Editing a minibinder against a Butyrivibrio alpha/beta hydrolase

The target is an alpha/beta hydrolase from Butyrivibrio.

Target sequence: MDKKLAVLFPGIGYHCDKPLLYYSKKLARQQGYEVVEIHYDFDGEILDVKNNAHRMIEAVEEFGRQALSQLADISFDQYTSVVFVGKSIGTAIAARLAKGKELSVKQVVLTPVPDTLKNLPKENTIVFHGLSDPWCDNDIVDKAQAETGFELHLVEGANHSLETGDPMRDLEIVRDVIEKLAEFLD

Starting minibinder sequence: SEEEEKRKEKLIERIVLMQLEDPAEIKQKFKDNGDGKERYESLDIKIDEIMFEFKAENGVESLEDMDIEQLEELIELLEELYEEYSQ

In silico complex, binder last:
Amino acid sequence: MDKKLAVLFPGIGYHCDKPLLYYSKKLARQQGYEVVEIHYDFDGEILDVKNNAHRMIEAVEEFGRQALSQLADISFDQYTSVVFVGKSIGTAIAARLAKGKELSVKQVVLTPVPDTLKNLPKENTIVFHGLSDPWCDNDIVDKAQAETGFELHLVEGANHSLETGDPMRDLEIVRDVIEKLAEFLD
Amino acid sequence: SEEEEKRKEKLIERIVLMQLEDPAEIKQKFKDNGDGKERYESLDIKIDEIMFEFKAENGVESLEDMDIEQLEELIELLEELYEEYSQ
């Protein structure tokens, strides 16, 4: 009767075999979640999002369409608990989907982009942001958190992958994130 | 077998953790040397290329879909890349 679903929304280059999503997936399975991983079909012509904010929105819309298609046969109301675990652009896609379908889901937000922050609720939301992340300004994250009230964790020295370039620190960061997710998911 | 599953899991975890070995110093060198074409040949880009190409060549979407021989081959490719970048 207790049926739980975790949907993973990766980034463009941060796939589900990278540390944060890999261990989130293992943790969710350990806690009894059924895991669904979203996969994007990359048309190279739309992947140049780093140089154009308009291209970022187009990417969110296109990969959001692909994610919605992959979730078309899932009846979310059959689950007693649903979590969306997003990374980068995947956080924007997950937030838009949850808001647009009026879903009451838990959201794990790993390295949000500005579009993500426009669509997050206060409740059932945990956000991790690297203070050296060039894809989302620190003041935008702080302002969004002050206005909305979601749980926020700032990682000093970390980039858009929550990595500092020191392997031992980066292992500790992954462990710390996963420990917080263990409490957040149940 | 149980031993086979444990070995496979360790190989997967090793590949996952190898992706944390991002020597920012090498990446910064490509950026500072200033050829736009060379800026995309950072270690991170090459790791991602190896991962993508290996999955495509073997018809898999995740490490969990690989067998032990495929996982061992992928580790060797990544180790060769790191050795090249350690020079």

Every structure and outcome described here was computed, and none was measured in an experiment.

1. The first mutant combined M51→T in the binder's second helix with L63→H in a binder loop, and the pair was predicted to be strongly deleterious. In the starting design, M51 only grazed the target's H15 and D17, while L63 rested against D17 and made a backbone hydrogen bond to it. The mutant could not be placed on the target with confidence. Both edits replaced a hydrophobic side chain with a more polar one, but their effects could not be separated. The starting design remained the current lead.

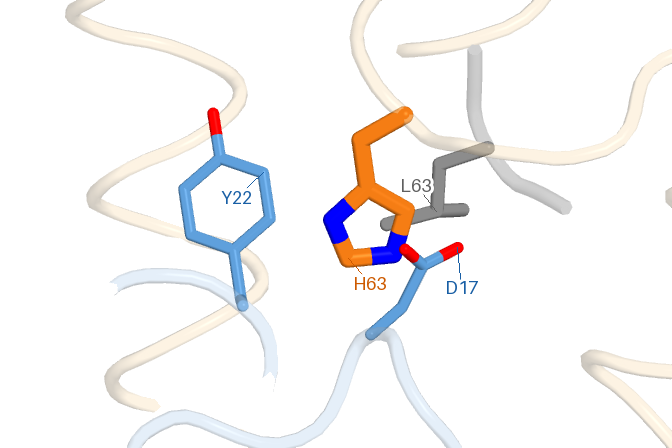
L63→H is shown with the target's D17 and Y22, with the old side chain in gray, the new one in orange and target residues in blue. Here and below, any dashes link polar atoms that lie close in one sampled model; some don't hold up in repeat predictions, and the text doesn't count them.

2. With L17→N in the binder's first helix, the modelled interaction got much weaker. The leucine had made only marginal contact with the target's Y23 and L171, yet the asparagine version had no reliable binding pose. Such light contacts hardly explain so large a loss. Asparagine is polar and a poor helix former, so it may have unsettled the helix or suited these hydrophobic neighbours badly.

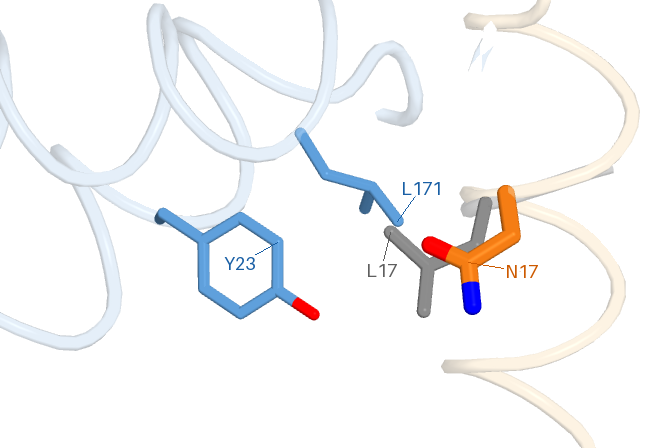
L17→N is shown near the target's Y23 and L171, with the mutant laid onto the earlier design's pose.

3. L20→Y, also in the first helix, was predicted to be deleterious. The leucine had nestled against the target's P19, E163 and L171, and with tyrosine the placement of the binder became uncertain. A rigid ring tipped with a hydroxyl may have been too large for a spot that leucine filled comfortably.

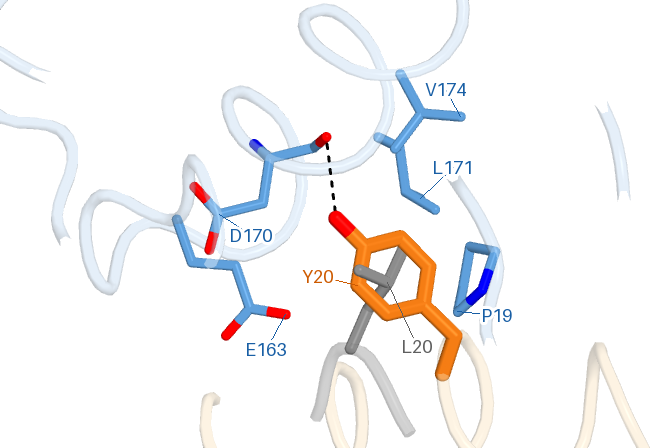
L20→Y is shown with the target's P19, E163, D170, L171 and V174.

4. Pairing Q19→S in the first helix with K55→R in the second made the modelled interaction far weaker. The binder's Q19 had hydrogen-bonded to the backbone of the target's D17 and lain against K18, while its K55 formed a salt bridge with D17. No dependable pose emerged for the mutant. Serine is probably too short to reach as glutamine did, and arginine keeps the charge of lysine but presents it in a different shape. Either edit could have been responsible.

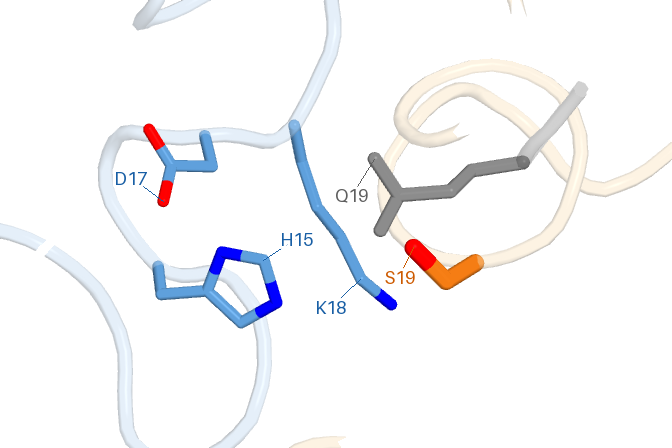
Q19→S is shown near the target's H15, D17 and K18, with the mutant laid onto the earlier design's pose.

5. V16→I in the first helix and E64→W in the loop were together predicted to be highly deleterious. The valine had sat against the target's P19 and Y22. The glutamate had formed salt bridges with the target's K25 and R29, although it also lay near the like-charged E37. The mutant's position on the target was left unresolved. Tryptophan cannot make those salt bridges, and isoleucine might have crowded a close fit, but neither edit was isolated here.

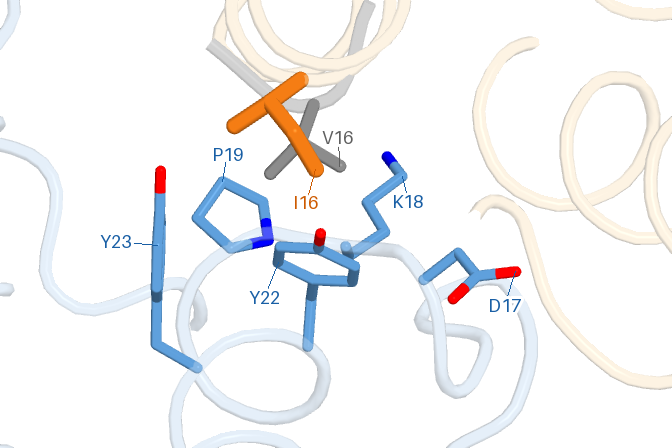
V16→I is shown with the target's D17, K18, P19, Y22 and Y23.

6. The first-helix edit E13→V was predicted to be neutral. The glutamate had both leaned on the target's Y23 and hydrogen-bonded to it, whereas valine only brushed Y22 and Y23. That hydrogen bond therefore seemed dispensable, perhaps because an exposed glutamate can bond about as well to water. With nothing gained, the edit was not kept.

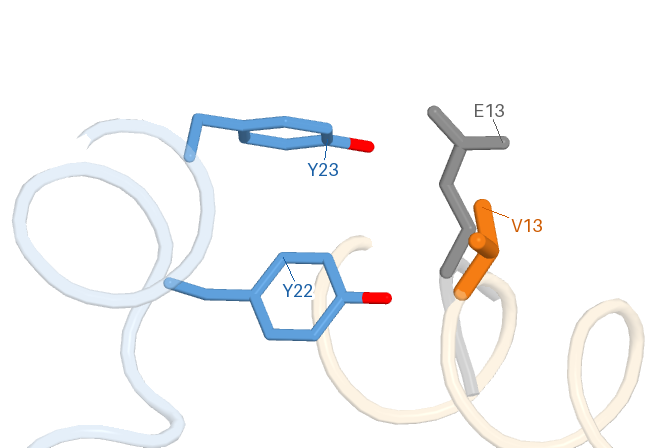
E13→V is shown with the target's Y22 and Y23.

7. Y40→K, in the second helix, was predicted to be beneficial. Neither the tyrosine nor the lysine held a persistent contact with the target, so direct contacts did not explain the gain. One possibility is that a positive charge improved the longer-range electrostatics of this acidic binder. This mutant became the current lead.

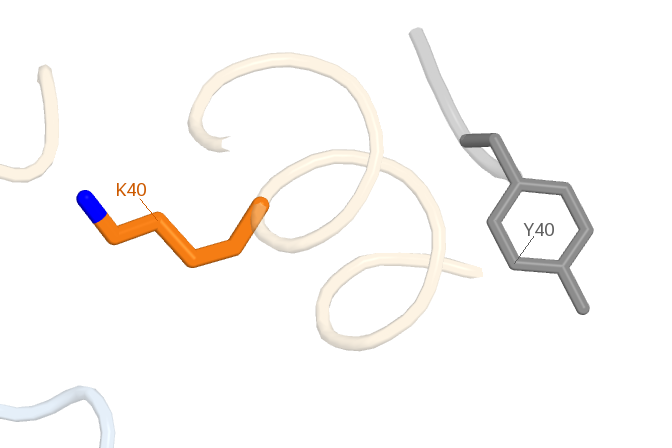
Y40→K is shown with the old binder laid onto the new pose, and no target residue is close enough to be drawn.

8. On the new lead, L20→Y in the first helix was combined with K55→V in the second, and the modelled interaction weakened sharply. The binder's L20 had contacted the target's P19, E163 and L171, and its K55 had paired with D17. The prediction settled on no trustworthy arrangement of the complex. The tyrosine had already been unfavorable alone, and a short, uncharged valine cannot form a salt bridge, so both edits plausibly contributed.

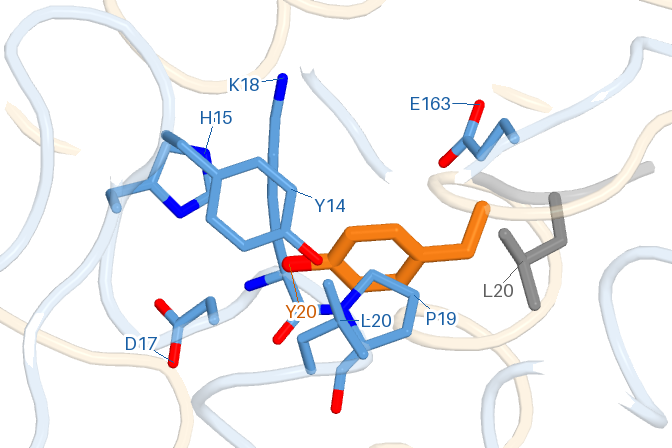
The binder's L20→Y is shown near target residues including H15, D17, K18, P19 and E163, with the mutant laid onto the earlier design's pose.

9. The modelled interaction got stronger with K27→F in the first helix. The lysine had no lasting contact with the target, but the phenylalanine lay against the target's G165, D166 and P167. Glycine leaves its backbone exposed and proline offers a nonpolar ring, so this loop probably suited a flat aromatic side chain better than a flexible, charged one. The current lead now carried both Y40→K and K27→F.

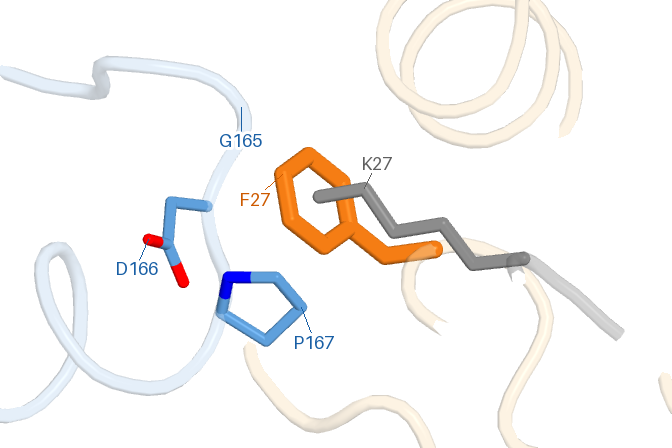
K27→F is shown with the target's G165, D166 and P167, with the old binder laid onto the new pose.

10. K55→L in the second helix was predicted to be strongly deleterious. The salt bridge to the target's D17 disappeared, and leucine found no stable contact in its place. Elsewhere, the binder's E13 no longer rested against the target's Y23. This single edit suggested that the charge pair mattered a great deal. Charge might not be the whole requirement, since the arginine mutant also fared badly, though it carried a second edit.

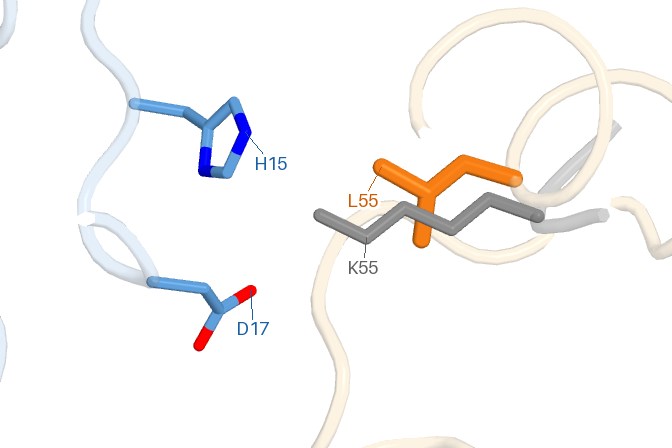
K55→L is shown with the target's H15 and D17.

11. Lengthening an acidic side chain in the second helix, with D48→E, made the modelled interaction weaker. Glutamate kept the salt bridge that aspartate had made with the target's K18, and even added a hydrogen bond to H15. The contacts alone thus did not account for the loss. The longer, more flexible side chain may have fitted less easily or cost more to hold in place.

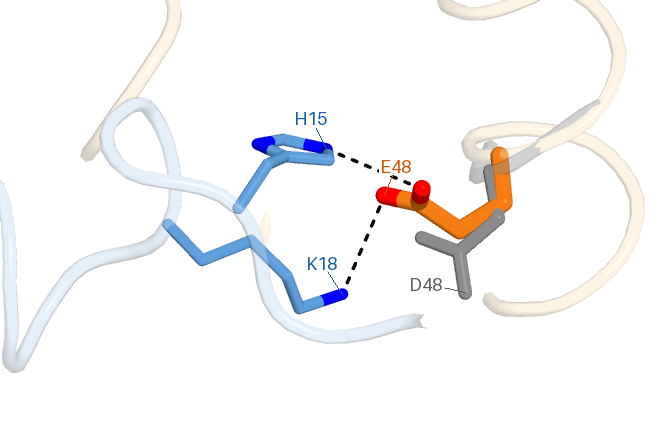
D48→E is shown with the target's H15 and K18.

12. For V16→A in the first helix, the predicted effect was severely deleterious. Valine had fitted against the target's P19 and Y22, and the alanine mutant had no well-defined pose. Trimming the side chain to a methyl group probably left a gap in this hydrophobic contact. The isoleucine mutant had also done poorly, which hinted at a narrow size preference, although E64→W could have explained that result.

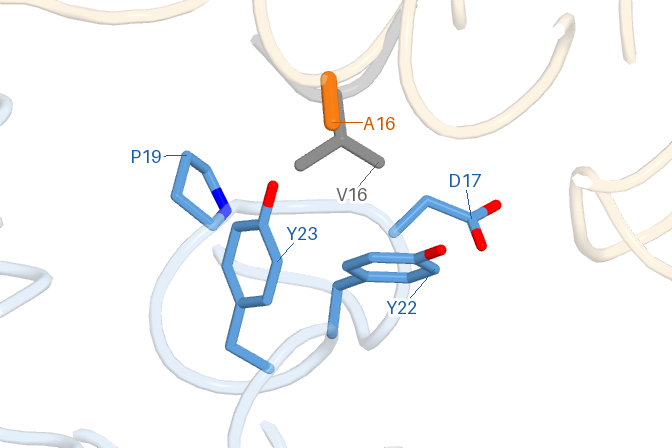
V16→A is shown near the target's D17, P19, Y22 and Y23, with the mutant laid onto the earlier design's pose.

13. M51→E in the second helix, together with E61→H in the loop, left the modelled interaction much weaker. In the current lead, M51 only skimmed the target's H15 and D17, and E61 only skimmed D17 and H39. The new glutamate hydrogen-bonded to H15, and the new histidine settled against H39. The binder's first helix also changed its contacts: V16 gained the target's Y23 and Q19 gained P19, while L17 lost Y23 and L20 lost E163. Those losses, or a new negative charge near the target's D17, may have outweighed the gains, but neither edit could be singled out.

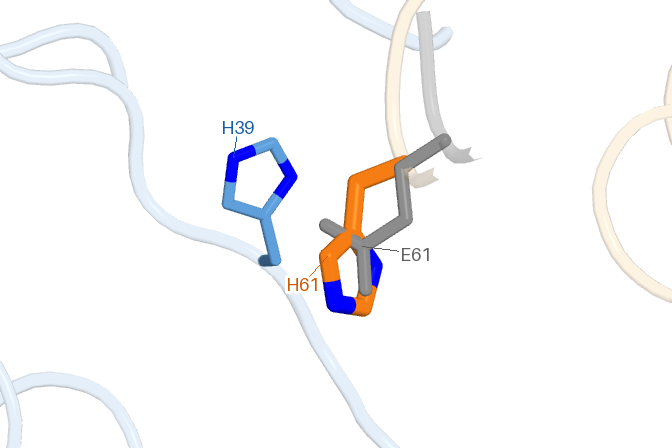
E61→H is shown with the target's H39.

14. The loop edit E64→Y was predicted to be deleterious by a wide margin. Tyrosine lay against the target's Y22 and K25, and the binder's E9 picked up a hydrogen bond to Y22, but the salt bridges to the target's K25 and R29 were gone. Aromatic contact apparently could not replace those charge pairs, even with the repulsion from the target's E37 removed. The earlier tryptophan mutant fitted the same reading.

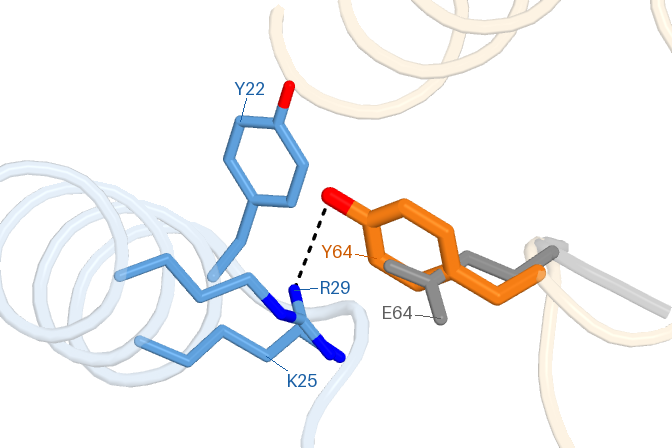
E64→Y is shown with the target's Y22, K25 and R29.

15. With D48→N in the second helix and E61→K in the loop, the modelled interaction got much stronger. Asparagine exchanged aspartate's salt bridge with the target's K18 for hydrogen bonds to K18 and to the backbone of G13. Its amide can donate a hydrogen bond as well as accept one, which a carboxylate cannot. The lysine lay along the target's H39, which the glutamate had scarcely reached. In the binder's first helix, L20 gained contact with the target's D170 and A24 with G165 and P167, while D22 lost P167 and F27 lost D166 and P167. Both edits made the binder less negative, which may have helped near the target's D17, but neither was tested alone. Both were kept.

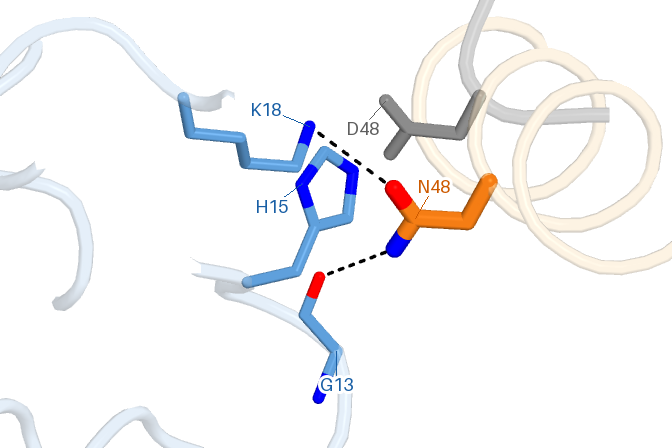
D48→N is shown with the target's G13, H15 and K18.

This last mutant was the best design overall, carrying K27→F, Y40→K, D48→N and E61→K. It had a confidently modelled interface and was predicted to bind far better than the starting design. In this model the binder's K40 formed a salt bridge with the target's E163, a contact not evident when that edit was first made.

Final minibinder sequence: SEEEEKRKEKLIERIVLMQLEDPAEIFQKFKDNGDGKERKESLDIKINEIMFEFKAENGVKSLEDMDIEQLEELIELLEELYEEYSQ

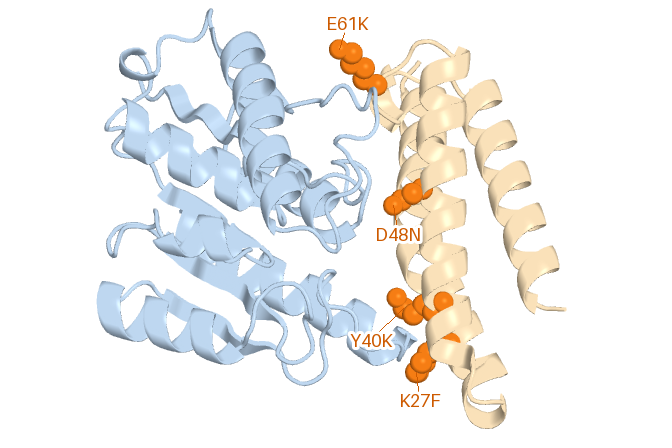
The whole final complex is shown with the target in pale blue, the binder in pale orange and the side chains that differ from the start as orange spheres.

For this target, the predictions favor a first helix with well-fitted hydrophobic side chains: valine at binder position 16 against the target's P19 and Y22, leucine at 17 beside Y23, and leucine at 20 against P19 and L171. They also favor phenylalanine at 27 by the target's G165 loop, while position 13 tolerated valine in place of glutamate.

Around that core, the predictions favor complementary charges, above all the binder's K55 for the target's D17 and its E64 for K25 and R29, along with lysine at 40 near E163. Asparagine at 48 and lysine at 61 are favored as a pair. The binder's Q19, M51 and L63 seem best left alone, though they were only changed alongside other edits.

The changes to avoid, by these predictions, are shrinking V16, making L17 polar, putting a bulky ring at 20, lengthening the acid at 48, and trading the salt bridges at 55 or 64 for hydrophobic or aromatic side chains.